# Reshaping a minibinder against Staphylococcus uracil-DNA glycosylase

Our starting design is a 75-residue minibinder that lays two helices against Staphylococcus uracil-DNA glycosylase, a DNA repair enzyme. All structures and outcomes here are computed, and none has been measured.

Target sequence: MRYPNDILRLVKQRSKNFDLEGLVEGSGDKEANIMFIGEAPGVNEIKTNVPFSGKSGLILNEKLNDVGLKRENIFISSIVRSRPYNSKNKNRKPNKKEIFAQAPLIDWEIKKVDPRIIVTLGKTSYERITGLSKNLSDCHGKKIITKIVVLDNNYNNYTRSEKEYVVFPFYHPASVFYNSSLKKLYLKIGKIYLDISNFKYKYNVCKSFLLR

Starting binder: QEDEEMSEDEKEELEMIEVMMVMVEMRIEELERQLEKVKKKGDKDSEFEEMILKIYLLFALMMLDELEEMEKELQ

This is the structural model for those sequences.
Amino acid sequence: MRYPNDILRLVKQRSKNFDLEGLVEGSGDKEANIMFIGEAPGVNEIKTNVPFSGKSGLILNEKLNDVGLKRENIFISSIVRSRPYNSKNKNRKPNKKEIFAQAPLIDWEIKKVDPRIIVTLGKTSYERITGLSKNLSDCHGKKIITKIVVLDNNYNNYTRSEKEYVVFPFYHPASVFYNSSLKKLYLKIGKIYLDISNFKYKYNVCKSFLLR
Amino acid sequence: QEDEEMSEDEKEELEMIEVMMVMVEMRIEELERQLEKVKKKGDKDSEFEEMILKIYLLFALMMLDELEEMEKELQ
Repeated sequence: MRYPNDILRLVKQRSKNFDLEGLVEGSGDKEANIMFIGEAPGVNEIKTNVPFSGKSGLILNEKLNDVGLKRENIFISSIVRSRPYNSKNKNRKPNKKEIFAQAPLIDWEIKKVDPRIIVTLGKTSYERITGLSKNLSDCHGKKIITKIVVLDNNYNNYTRSEKEYVVFPFYHPASVFYNSSLKKLYLKIGKIYLDISNFKYKYNVCKSFLLR
Repeated sequence: QEDEEMSEDEKEELEMIEVMMVMVEMRIEELERQLEKVKKKGDKDSEFEEMILKIYLLFALMMLDELEEMEKELQ
């Protein structure tokens, strides 16, 4: 992606006093219909200059192929393009000031790619893109149609995009599983599952119970 | 199931994982049926619907993969 020099200078200037390392470019189809947006690069992404190039990124690529969504036909980026690190030189989450400082890059990139669908990877990405704050279990996999949060034309204040996007929040599956409000329901369904010996009947009983 | 090497909390978590795996597998089967139906239509609106279904299927497959990993770690 060829970023405008004025945007790069602005982001560099706004970012200079934070513990941020490198700058990872978004990659994929510059005309993709589907854009995946994560939170920030880690050590592996800084080394490769490729978003989602660590272990979880390789798993994502495999599953994309399984469903017929190839890595080269989507666009992948993040709300913060530099690696946030702590005093022990470990990856950390970006804070609100860092997200604001780097927002001109992702805002320009979304406009340039002009996707129909945005998949947010993680809570920070979801909240930045949608402006909503919700529990992980309430949001995971529930698409919404919304005008997204962007900076205004001067990159000084948050506003809403002119265009609506279909936004899919994706959270880490383990986080969804450990949500306490759902554990009791799943355990109850598990007791029904264990009472039935035939695998096909197990599926049908669970499906029927859930639809009631 | 009896597993004398596991704590009661671990056995309970394993049951929850197994239930969730069944639910996710049912979801995958339904999504695959819907995707096949949409592919047969082949009109312009069905292309967008196909993309939507592929994203749902992606989420379900990644959930199943993570649940399988969690199951292996408890066994």

The binder's first helix lies along the target's helices, with M16 and M20 against target F177. Its second sets I55, L58 and F59 into a hydrophobic surface that includes target V119, F168 and F170. Each step changes the best design so far and is compared with it.

## Step 1: M63L

Binder M63, in the second helix, rests on target P173 and V176. Is M63L predicted to help or harm binding?

Neither, really. The binder shifts and leucine meets target G190 instead, apparently an even trade. Methionine stays.

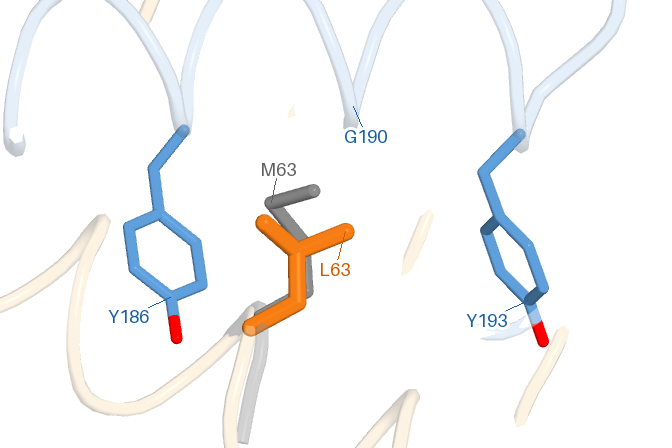
M63L near target Y186, G190 and Y193, with the old binder overlaid on the new pose (old side chain gray, new orange, target blue). Here and below, any dashes link polar atoms that lie close in one sampled model; the text counts only contacts that most of the models share.

## Step 2: K54F

Binder K54, also in the second helix, touches target L69. Would I regret ordering K54F?

Probably; predicted binding gets worse. The ring reaches target V67 as well as L69, but the binder moves and its E13 loses target F177 and Y178. A rigid ring may fit this spot poorly, and lysine stays.

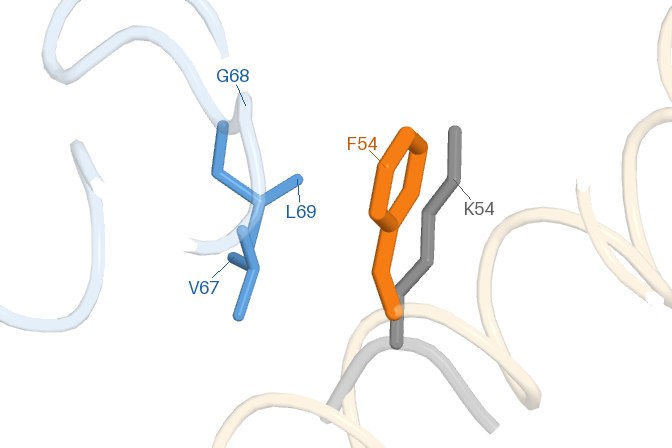
K54F beside target V67, G68 and L69.

## Step 3: F59Y

Binder F59 sits among target V119, G141, F168, P169 and F170. Does F59Y make a better or a worse binder?

A better one, the model predicts, and we keep it. Tyrosine retains only target G141 and F170, while binder M20 gains target V176. Its hydroxyl may suit the neighboring loop, though these contacts don't explain the gain.

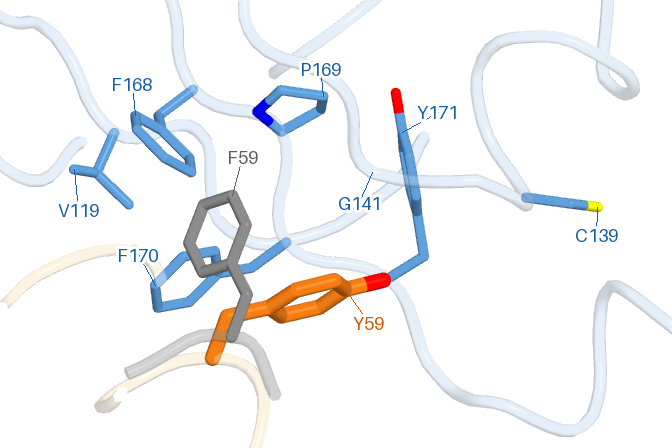
F59Y among target V119, G141, F168 and F170.

## Step 4: L58W/E66L/L67V

In the second helix, L58 nestles against target F36, L64 and F170, E66 hydrogen-bonds to target H172, and L67 touches target P173. Does L58W/E66L/L67V help or harm?

Neither, by prediction. Tryptophan adds target L121, L66 trades the hydrogen bond for target F177 and Y186, and V67 loses contact as the binder shifts. Gains and losses may cancel, and none is kept.

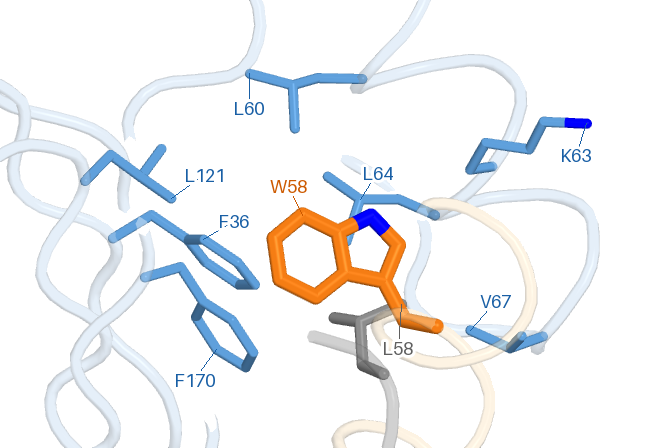
L58W among target F36, L64, L121 and F170.

## Step 5: V19M

Binder V19, in the first helix, lies against target G190. Is V19M an order I'd regret?

Not really; predicted binding is unchanged. The binder moves and methionine only grazes target Y186, so its length seems to go unused. Valine stays.

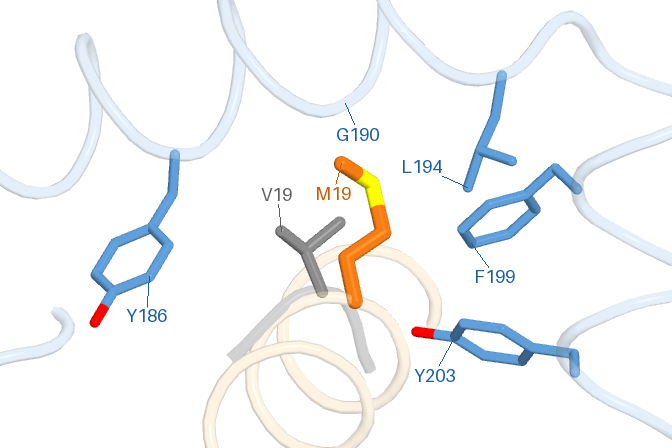
V19M near target Y186, G190 and L194.

## Step 6: E25D/Y59R/L67N

Binder E25 has no lasting partner, Y59 touches target G141 and F170, and L67 meets target P173. Is the binder better or worse with E25D/Y59R/L67N?

Worse, in the model, so we drop all three. D25 stays unengaged, R59 hydrogen-bonds to the target's L211 backbone, and N67 to target Y186. The binder shifts and its M16 loses target F177; the new bonds may not repay the lost packing.

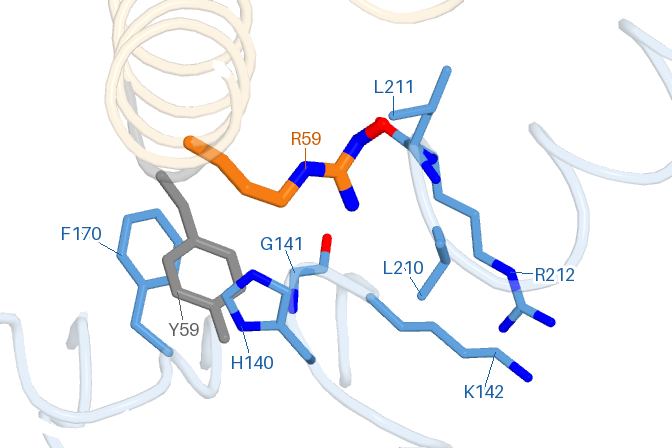
Y59R near target H140, F170 and L211.

## Step 7: V22A

Binder V22, in the first helix, just brushes target Y203. Does V22A help or harm?

Neither, really: predicted binding holds. Alanine brushes the same residue, suggesting there was little to lose. Valine stays.

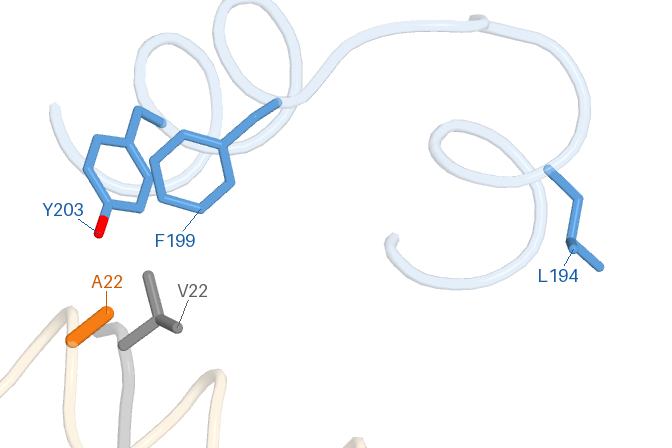
V22A near target L194, F199 and Y203.

## Step 8: E12S

Early in the first helix, E12 leans on target L187. Would ordering E12S be a mistake?

Not really; the model sees comparable binding. Serine gives up the contact, which was probably worth little. We keep glutamate.

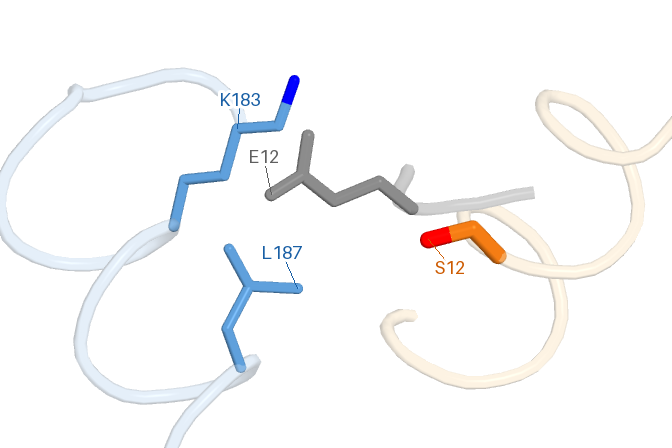
E12S near target K183 and L187.

## Step 9: Y56D/Y59F/M62L

Along the second helix, Y56 touches target F168, Y59 target G141 and F170, and M62 target L60, K63 and F170. Does Y56D/Y59F/M62L give a better or a worse binder?

A worse one, as predicted here, and it is discarded. D56 puts a charge against target F168, F59 returns to target V119, and L62 loses target L60. Undoing step 3 plausibly contributes, but the other substitutions may too.

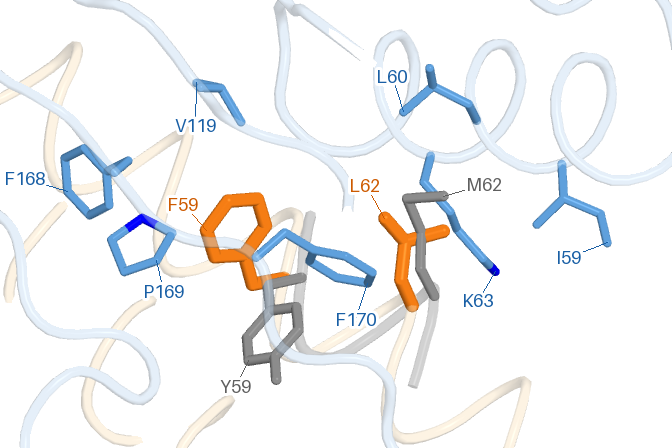
Y59F and M62L among target L60, K63, V119 and F170.

## Step 10: E13A/L58V/Y59N

Binder E13 rests on target F177, while L58 and Y59 both meet target F170. Does E13A/L58V/Y59N help or harm?

It harms predicted binding and is dropped. The binder shifts, A13 meets target L182, V58 loses target F36 and L60, and N59 retains only F170. Shrinking two central side chains probably leaves this surface underfilled.

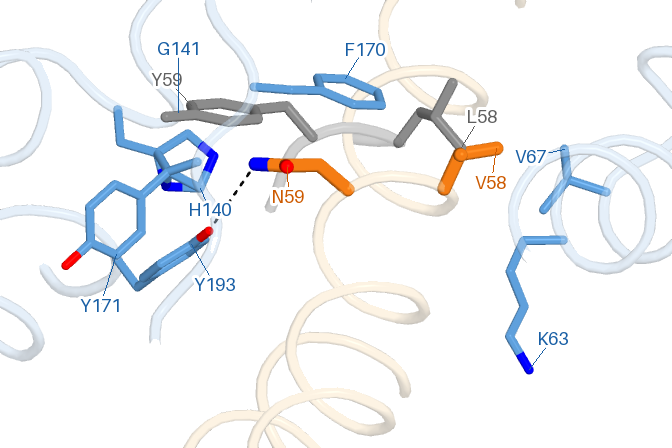
L58V and Y59N near target K63, V67 and F170.

## Step 11: E13Q

Binder E13 still lies on target F177. Would I be sorry to have ordered E13Q?

Not really; expected binding is unchanged. Glutamine makes the same contact, so the charge seems dispensable in this pose. E13 stays.

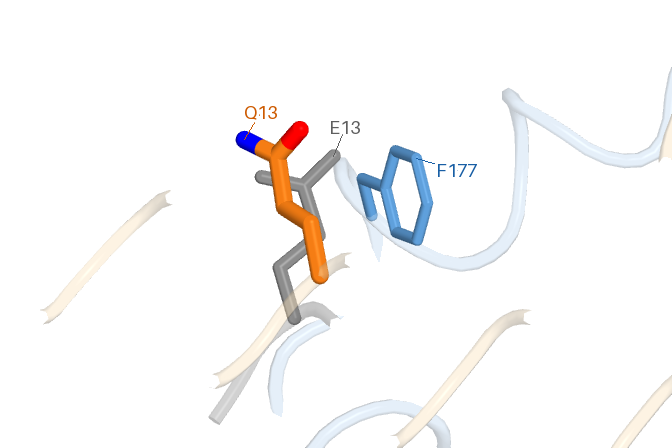
E13Q against target F177.

## Step 12: E13D

E13D shortens that same side chain beside target F177. Is the result a better or a worse binder?

Neither; the prediction stays comparable. Aspartate holds F177 and adds a salt bridge to target K183, perhaps too exposed to water to matter. Again E13 stays.

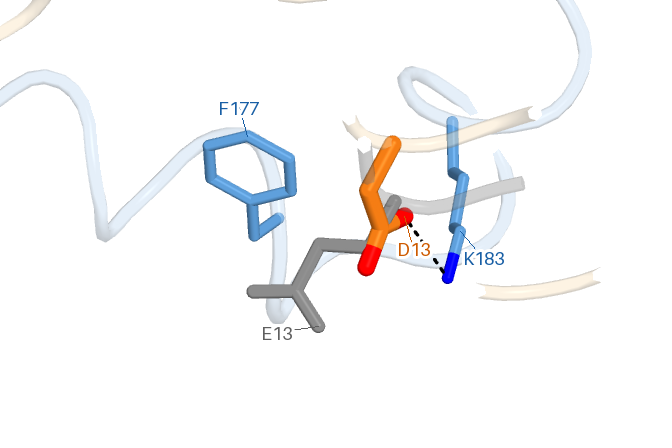
E13D with target F177 and K183.

## Step 13: E12R/K54I/Y56M

Binder E12 touches target L187, K54 target V67 and L69, and Y56 target F168. Does E12R/K54I/Y56M help or harm?

Neither, says the model, and none is kept. R12 finds no steady partner, while I54 and M56 preserve the old contacts, which nonpolar side chains can apparently supply.

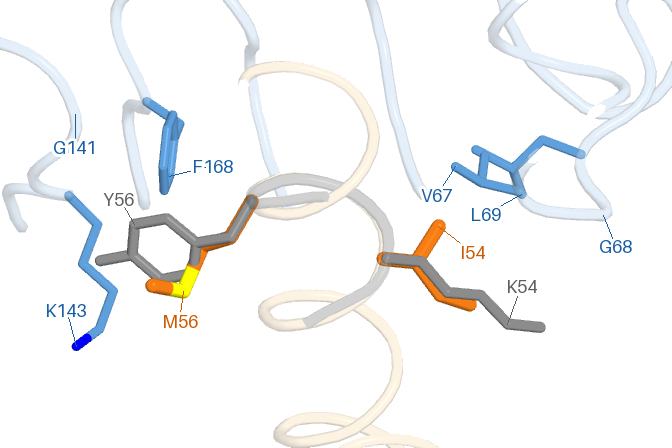
K54I and Y56M beside target V67, L69 and F168.

## Step 14: L57F

Binder L57, in the second helix, touches target V67. Is L57F something I'd regret ordering?

Not really; computed binding is about the same. The ring also meets only V67, so extra bulk seems to buy nothing. Leucine stays.

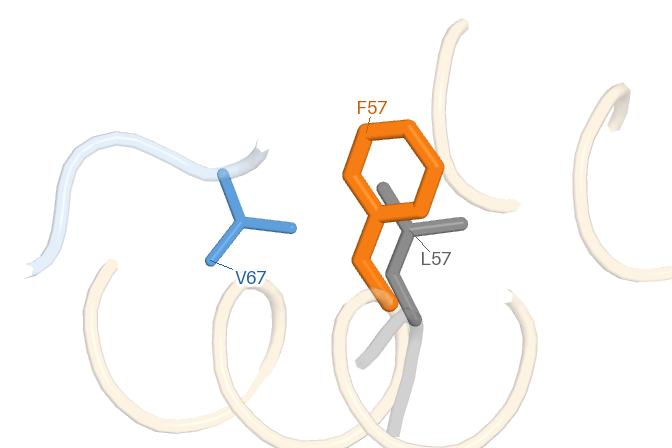
L57F against target V67.

## Step 15: D9E/E15A/M16D

In the first helix, D9 has no steady partner, E15 skims target K191, and M16 lies against target F177, K183, Y186 and L187. Does D9E/E15A/M16D make a better or a worse binder?

A far better one, by prediction, and all three carry forward. D16 forms a salt bridge with target K183, while E9 and A15 make no lasting contact. An acid plausibly suits this lysine-rich helix, though no variant isolates its contribution.

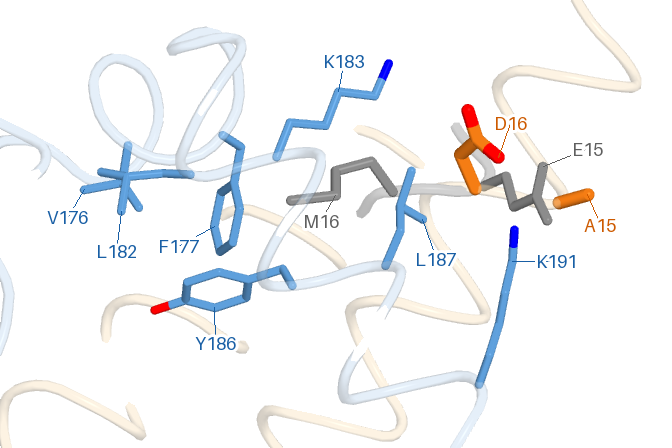
M16D and E15A near target K183, L187 and K191.

## Step 16: M23S/K54I/Y59Q

Binder M23, in the first helix, touches target Y186 and I189. K54 now hydrogen-bonds to the target's G68 backbone, and Y59 to target H140 and the Y171 backbone. Does M23S/K54I/Y59Q help or harm?

It harms binding in the model, so none stays. S23 bonds to the target backbone at Y186 and G190, and Q59 at P169, but the old bonds from positions 54 and 59 vanish. Losing those and the tyrosine ring may explain the decline.

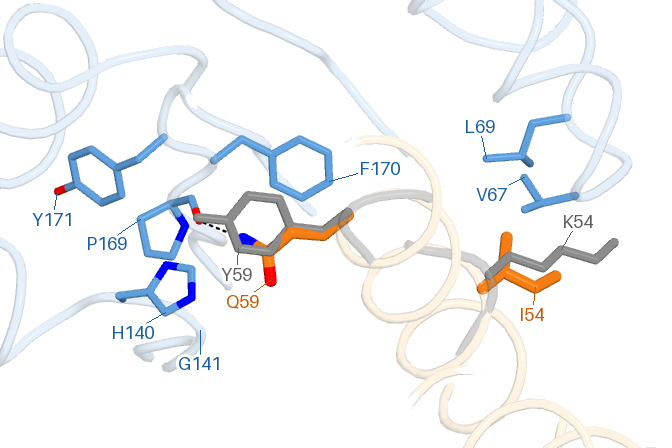
Y59Q and K54I near target L69, H140, P169 and F170.

## Step 17: V19M/L67F/M70I

Binder V19 touches target L187, G190 and K191, while L67 and M70, late in the second helix, both rest on target F177. Would I regret ordering V19M/L67F/M70I?

No, predicted binding improves, and we keep the set. The binder shifts: M19 reaches target I196, F199 and K202, F67 covers target G190 and L194, and I70 meets target V176 and K183. Binder D16 loses target K183, but E13 pairs with it and E9 with target K184. V19M alone made no difference in step 5, so its new packing probably depends on the surrounding changes.

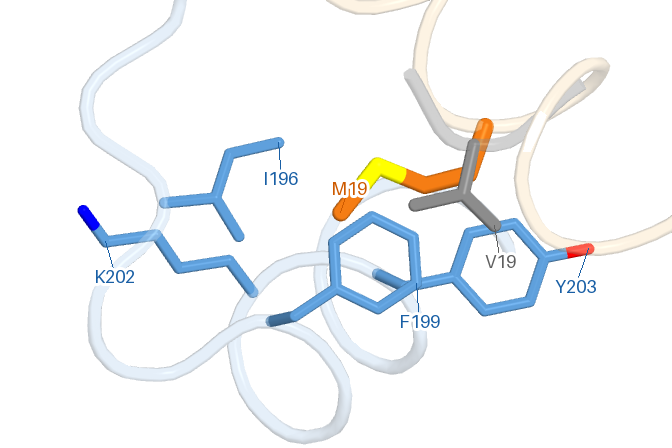
V19M beside target I196, F199 and K202, with the old binder overlaid on the new pose.

## What this target wants

The best design overall carries D9E/E15A/M16D/V19M/F59Y/L67F/M70I. It is predicted to bind far better than the start, with a confidently modelled interface.

Final binder: QEDEEMSEEEKEELADIEMMMVMVEMRIEELERQLEKVKKKGDKDSEFEEMILKIYLLYALMMLDEFEEIEKELQ

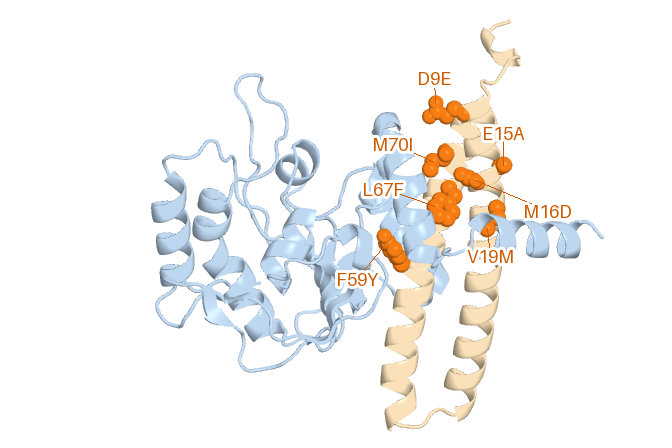
The final complex, with the target pale blue, the binder pale orange and the substituted side chains as orange spheres.

The predictions favor a hydrophobic second helix, with binder I55 and L58 covering the target surface around F36, V119 and F170. At binder position 59 they favor tyrosine, which combines packing with hydrogen bonds to the target's H140 and Y171 backbone. Every design that replaced it fared worse, though always alongside other substitutions.

On the first helix, the favored pattern is acids facing lysines: binder E9, E13 and D16 pair with target K184, K183 and K191, respectively. Nearby, nonpolar binder M19, M20, M23 and F67 cover the target's L187-to-F199 stretch.

The predictions argue against phenylalanine at binder position 54, shrinking 58 and 59 together, and assuming that an added hydrogen bond or salt bridge will pay off. Binder positions 12, 22 and 57 looked tolerant of the substitutions tried.